# Mutating a minibinder against a stress responsive alpha/beta barrel protein

The target is a stress responsive alpha/beta barrel protein from Burkholderiales.

Target sequence: MFSHTVLLKFTRSDEDFFKQIRDYTERMRAECDGVKELHFVQNESSRSSGFTHGFITSFVDEAAHDRYQNVPVHIELKQYMMPHVSDLVVLDSTIS

Starting binder: NRFKRRLRRILRRLRRTYRNVKRRARQNPGKYKVTREEERFFRRLLRRLARAETEEEMERLRRRLRVVLMFMAGAF

Predicted starting complex, target first:
């Protein structure tokens, strides 16, 4: 299993923005093969270092994650989000 | 001056990283993809950084450019 977790800071905080991201997440879940988990979540911790949201994702293997990176709906989400992300940190891990 | 020297160093580093990210994407097309929108946005922000007049503006744009480079490198 390949785990891919992304913590994010945004420059937008309006509900329409987050709703659009959730809509993309639903499309990705429906359109991507080999996805085990795919969640867009709010960070509920008081120890967040300012990272307000995250993607918690996991894939059957690293190759599935590579394909996910190139699926058209994922590229659309990247283009939509990128101008509004002020910081991110990634944890990638192979879990056996 | 000190500000201009530091700004030039930061620009050189960002340009070098950009070239490296693009090269890696060309060498690994099934794993890393740089979109035209990402490249255009990076270049636009880099031009703004080159015209920065304050330390605060410079650091804000540097952070924005780092995020764009991470997107281009497949971090998301």
């Amino acid at each position: 299993m390949f785990s891919h977790t992304v913590l994010l800071k945004f420059t937008r905080s309006d509900e329409d923005f987050f709703k659009q991201i959730r809509d993309y997440t639903e499309r990705m879940r429906a359109e991507c093969d080999g996805v085990k988990e795919l969640h867009f979540v709010q960070n509920e911790s008081s120890r967040s270092s300012g990272f307000t949201h995250g993607f918690i994702t996991s894939f059957v293997d690293e190759a599935a994650h590579d394909r996910y990176q190139n699926v058209p709906v994922h590229i659309e989400l990247k283009q939509y989000m990128m101008p509004h992300v002020s910081d991110l940190v990634v944890l990638d891990s192979t879990i056996s | 001056n000190r500000f201009k020297r530091r700004l030039r160093r930061i620009l050189r580093r960002l340009r070098r990283t950009y070239r490296n990210v693009k090269r890696r994407a060309r060498q690994n097309p099934g794993k890393y993809k740089v979109t035209r929108e990402e490249e255009r946005f990076f270049r636009r922000l880099l031009r703004r950084l080159a015209r920065a007049e304050t330390e605060e503006e410079m650091e804000r744009l540097r952070r924005r450019l780092r995020v764009v480079l991470m997107f281009m490198a497949g971090a998301f």

Every structure and binding outcome here is computed, and none has been measured.

## 1. K33T/M70Q

The binder's loop residue K33 rests against target I75, and its helical M70 against target L88. Is predicted binding preserved, improved or reduced by K33T/M70Q?

Preserved, so the starting design remains the incumbent. T33 hydrogen-bonds to target N70 instead, while Q70 still meets L88. The exchanged contacts may be of similar value.

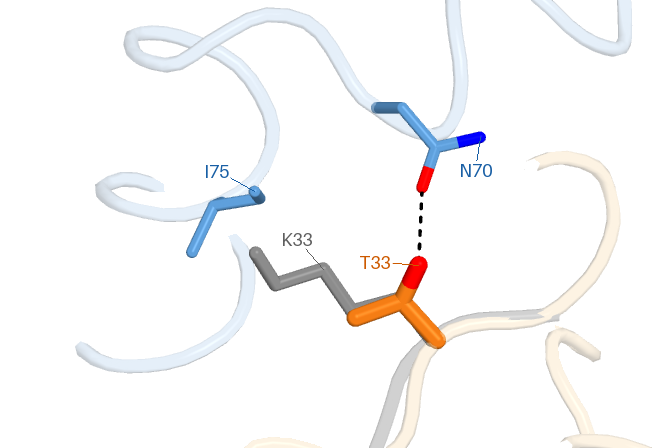
K33T near target N70 and I75, with the old side chain gray, the new one orange and target residues blue. Each close-up shows one of several predicted models, with close polar atoms joined by dashes; the text follows the consensus of the predictions, so the two can differ.

## 2. T35D

Binder T35, in a loop, only grazes target I75 and Q79. Any predicted binding penalty from T35D?

None, and no bonus either, so the incumbent stays. D35 is just as peripheral, which probably leaves its charge little to do.

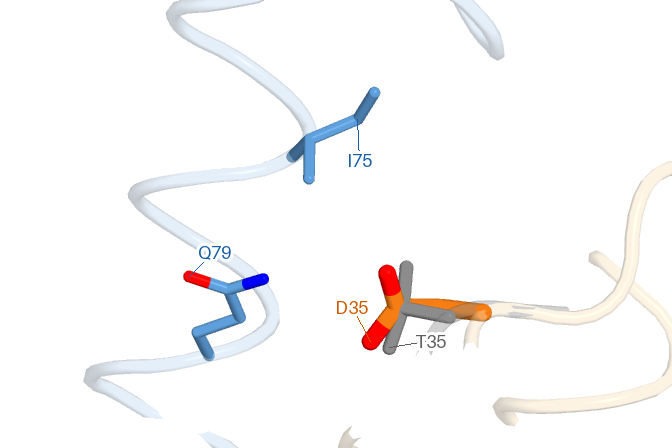
T35D beside target I75 and Q79.

## 3. F41M/V67L

On the binder's helices, F41 covers target M82 and P83, and V67 lies along target V85, D87 and L88. F41M/V67L: keep or toss?

Toss; predicted binding worsens. M41 retains its partners, L67 trades V85 for S86, and binder R64 gains hydrogen bonds to the target backbone. These contacts do not explain the decline.

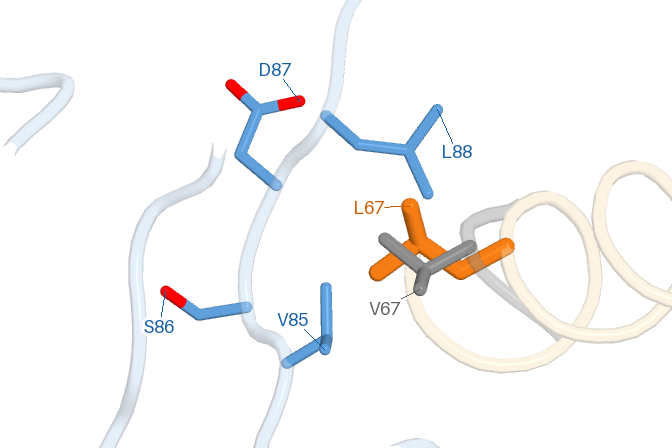
V67L along target V85, S86, D87 and L88.

## 4. K33T/R64L/F76L

Binder K33 touches target I75, and R64 hydrogen-bonds to the backbone of target P83. The terminal F76 nestles among target F55, H74, L77, K78 and M81, its backbone bonding to H4, Q69 and H74. Is this mutant predicted to bind better than the incumbent?

Yes, and it takes over. T33 hydrogen-bonds to target N70, and L64 brushes V85. L76 keeps most of the pocket contacts and the bonds to H4 and H74. Leucine may fit this largely hydrophobic pocket more comfortably, but no mutation can be credited alone.

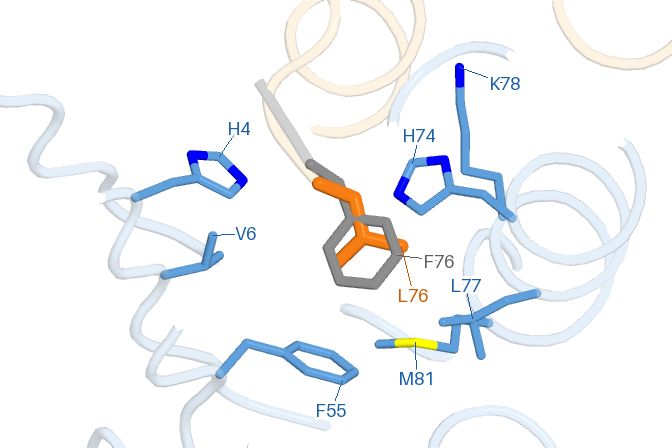
F76L among target H4, V6, F55, H74, L77, K78 and M81.

## 5. E38F/V67L/A75F

The binder's helical E38 forms a salt bridge with target K78 and touches M82. V67 spans target V85 through L88, and the tail's A75 skims target H4, V6, L88 and V90. For predicted binding, is this mutant an upgrade or a downgrade?

A large downgrade, and it is dropped. F38 meets target K78, Q79 and M82, L67 again loses V85, and F75 reaches V90. Binder R66 loses its salt bridge to target D87, and F71 its contact with target M81, suggesting that added bulk shifts the binder.

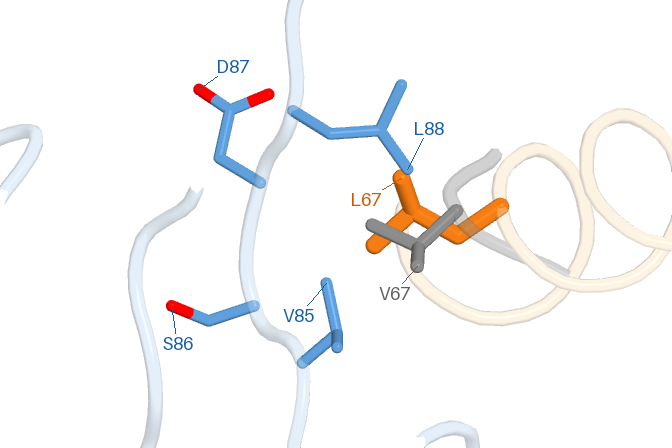
V67L next to target V85, S86, D87 and L88.

## 6. Y32H/F71D/L76H

Binder Y32 grazes target N70, L76 fills the pocket, and helical F71 lies on target K78, M81, M82, V85 and L88. How is predicted binding affected by Y32H/F71D/L76H?

Very negatively, so the incumbent stands. The mutant cannot be reliably placed on the target. Putting charged and polar groups against hydrophobic surfaces is a likely cause.

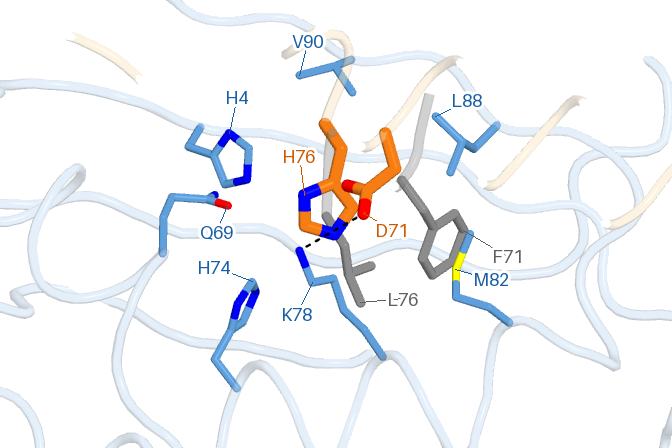
L76H and F71D with target H4, Q69, H74, K78, M82, L88 and V90.

## 7. E38R/G74L/A75Y

Binder E38 pairs with target K78. In the tail, G74 bonds through its backbone to target Q69, and A75 sits lightly by L88 and V90. Does E38R/G74L/A75Y preserve, improve or reduce predicted binding?

It reduces it greatly and is discarded. No dependable bound arrangement emerges. Arginine may repel K78, and the enlarged tail may not fit.

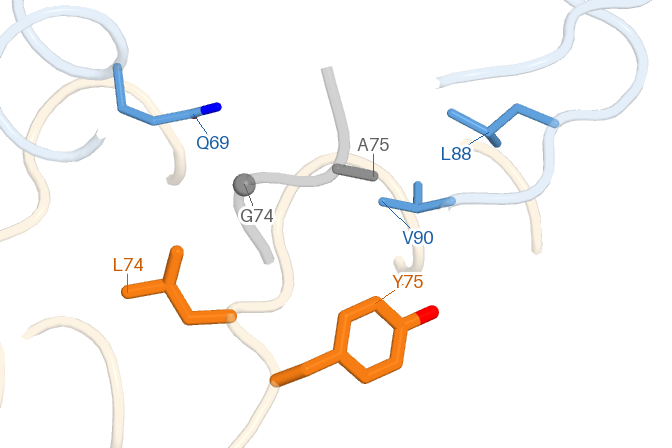
A75Y and G74L laid onto the earlier design's pose, near target Q69, L88 and V90.

## 8. K31R/L76A

The binder's loop residue K31 forms salt bridges with target E62 and D66, while L76 contacts target F55, L77, K78 and M81. Any predicted penalty from K31R/L76A?

Yes, a heavy one, so neither is kept. R31 reproduces the lysine's contacts, but A76 loses the pocket packing and the bond to target H4. The emptied pocket is the likelier culprit.

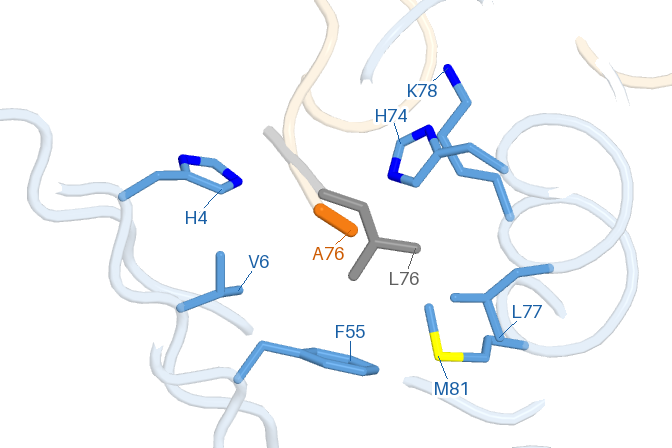
L76A among target H4, V6, F55, H74, L77, K78 and M81.

## 9. E38Y/G74T

Binder E38 meets target K78 and M82, and G74 hydrogen-bonds to target Q69. Keep or toss E38Y/G74T?

Toss; predicted binding is far worse. Y38 contacts target K78, Q79 and M82, but T74 loses the Q69 bond and binder L76 slips off target L77. Glycine may allow a backbone shape that threonine resists.

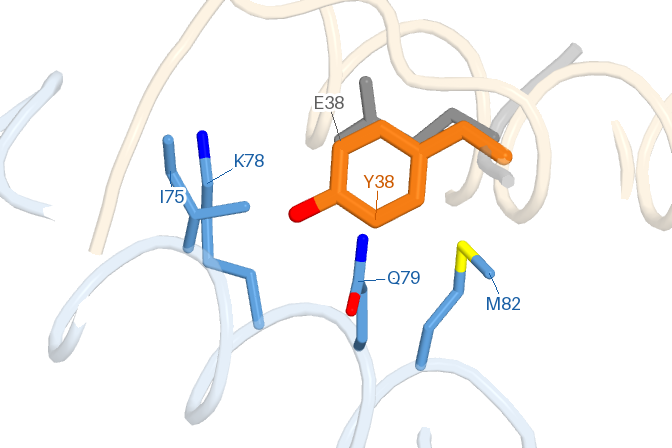
E38Y beside target I75, K78, Q79 and M82.

## 10. V68L

The binder's helical V68 leans on target M82. Is V68L predicted to make a better binder than the incumbent?

No, a poorer one, so valine stays. L68 touches the same residue, so the contacts offer no explanation, though the larger side chain could be cramped.

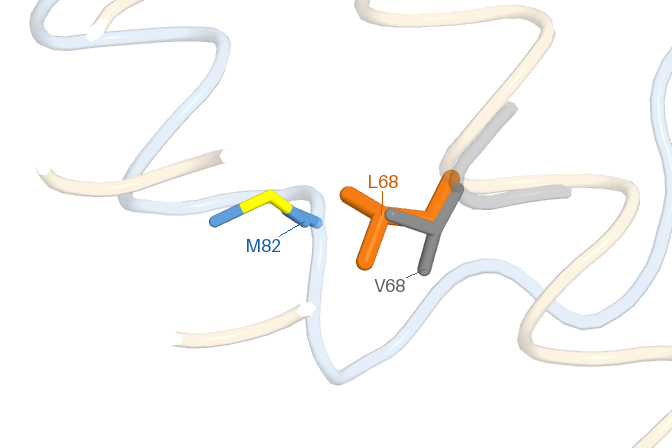
V68L against target M82.

## 11. T33Y/V67R

Binder T33 hydrogen-bonds to target N70, and V67 rests on the target stretch from V85 to L88. Is T33Y/V67R a predicted upgrade or downgrade?

A steep downgrade, and it is set aside. Its position on the target is uncertain. Both replacements are much larger and may overfill close contacts.

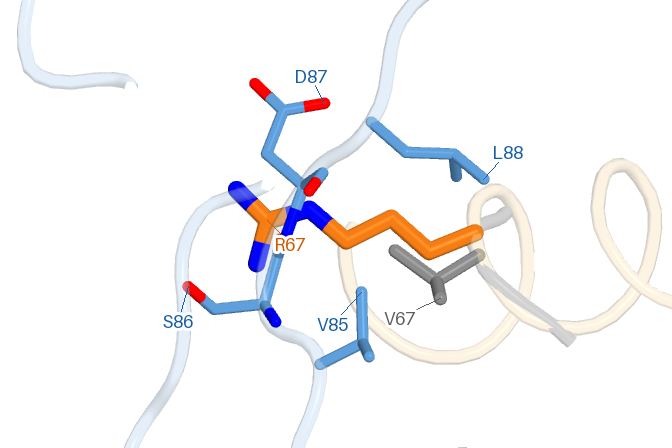
V67R laid onto the earlier design's pose, by target V85, S86, D87 and L88.

## 12. F41Y/F71I

Binder F41 covers target M82 and P83, while F71 spreads over target K78, M81, M82, V85 and L88. How does F41Y/F71I affect predicted binding?

Positively, making this the incumbent. Y41 keeps its partners, I71 contacts just M82 and L88, and binder A75 settles onto L88. The smaller isoleucine may let the helix seat better, though the mutations are not separated. Several contacts vanish, including binder R66's salt bridge to target D87, so the gain is not fully explained.

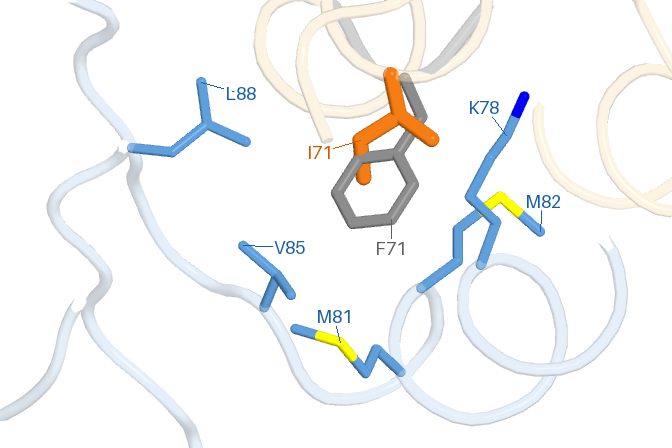
F71I over target K78, M81, M82, V85 and L88.

## 13. G74Y/A75W

Binder G74 bonds to target Q69, and A75 sits on target L88. Is predicted binding preserved, improved or reduced with G74Y/A75W?

Sharply reduced, leaving the incumbent in place. Y74 keeps the bond and adds contact with target H65, while W75 moves from L88 to V90. Despite the new contacts, the rings probably crowd the tail.

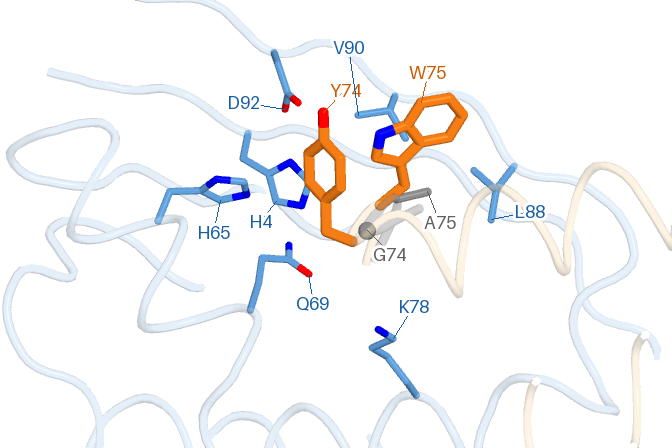
A75W and G74Y amid target H4, H65, Q69, K78, L88, V90 and D92.

## 14. E38I/A75L/L76Y

Binder E38 meets target K78 and M82, and A75 touches L88. L76 bonds to target H4 and H74 and rests against K78 and M81. Does E38I/A75L/L76Y carry a predicted penalty?

Yes, a large one, and it is rejected. I38 touches target Q79 and M82, L75 shifts to V90, and Y76 merely brushes H4 and Q69. The tail appears to have lost its anchor in the pocket.

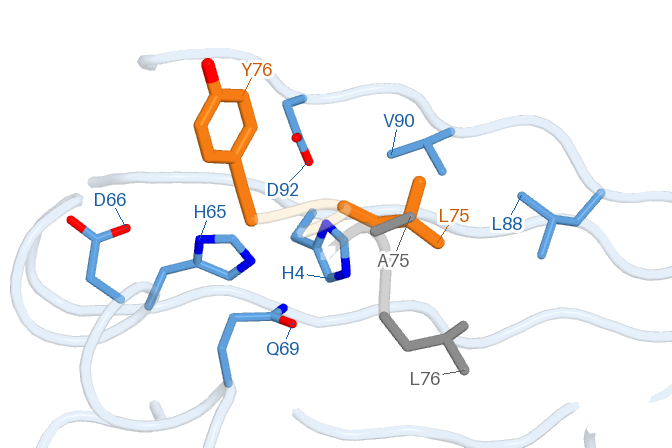
L76Y and A75L, with the old binder laid onto the new pose, near target H4, H65, D66, Q69, L88, V90 and D92.

## 15. E38M

Binder E38 has its salt bridge to target K78 and its contact with M82. E38M: keep or toss?

Keep; predicted binding improves, giving a new incumbent. M38 gives up the salt bridge but stays on M82, and the binder's loop rearranges its hydrogen bonds to target Q69 and N70. A flexible, unbranched hydrophobic chain may suit M82 better than a charged one.

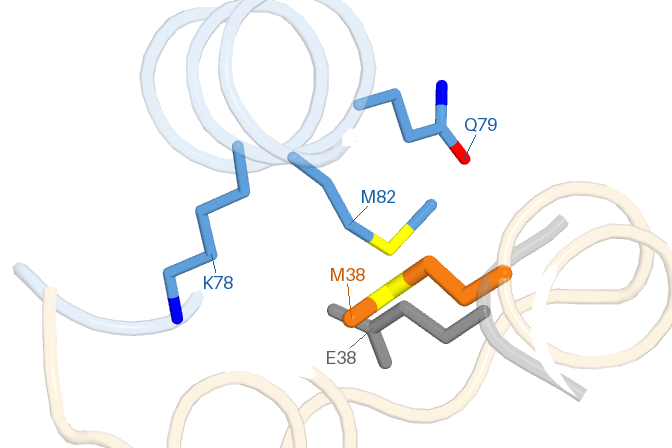
E38M near target K78, Q79 and M82.

## 16. T33V/G74L

Binder T33 now hydrogen-bonds to target Q69, N70 and K78 and touches I75, while G74 bonds to Q69. Is T33V/G74L predicted to outdo the incumbent?

No, it is far poorer and is dropped. V33, lacking a hydroxyl, retains only I75. L74 loses its Q69 bond, and binder L76 its bond to target H4. Either mutation could be responsible, as loop and tail both seem to loosen.

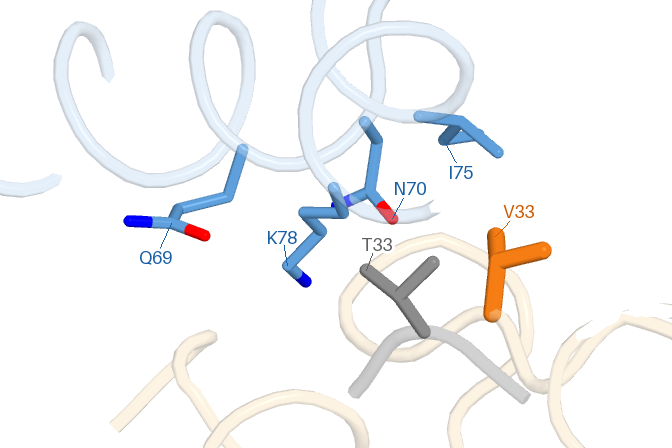
T33V beside target Q69, N70, I75 and K78.

## What does this target want from a binder?

The best design is mutant 15, carrying K33T/E38M/F41Y/R64L/F71I/F76L. It is predicted to bind far better than the start, with a confidently modelled interface.

Final binder: NRFKRRLRRILRRLRRTYRNVKRRARQNPGKYTVTREMERYFRRLLRRLARAETEEEMERLRRLLRVVLMIMAGAL

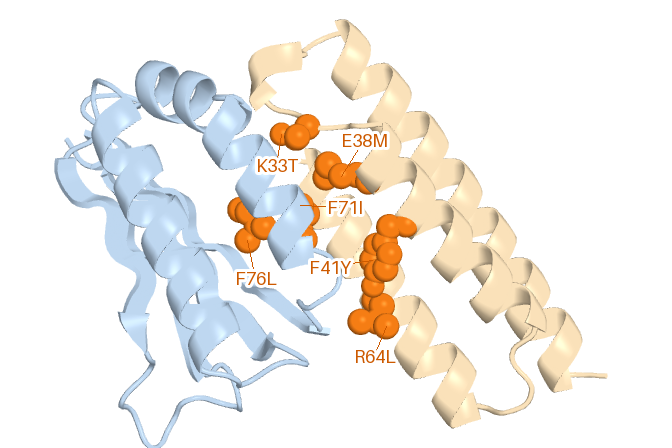
The final complex, with the target pale blue, the binder pale orange and side chains that differ from the start as orange spheres.

The predictions favor hydrophobic cover for target M82, P83, V85 and L88, supplied by binder M38, Y41, V67, V68, M70 and I71. Size appears to matter: valine beats leucine at 68, and mutants enlarging 67 or placing a ring at 38 fare worse.

They favor a polar binder loop, with K31 facing target E62 and D66 and T33 hydrogen-bonding around target N70. In the tail, they favor small G74 and A75 followed by L76, which fills the pocket by target K78 and M81 while its backbone bonds to H4 and H74.

They disfavor bulk at binder positions 74 and 75, charge at 71, and a tiny or polar residue at 76, although these lessons all come from combined mutations.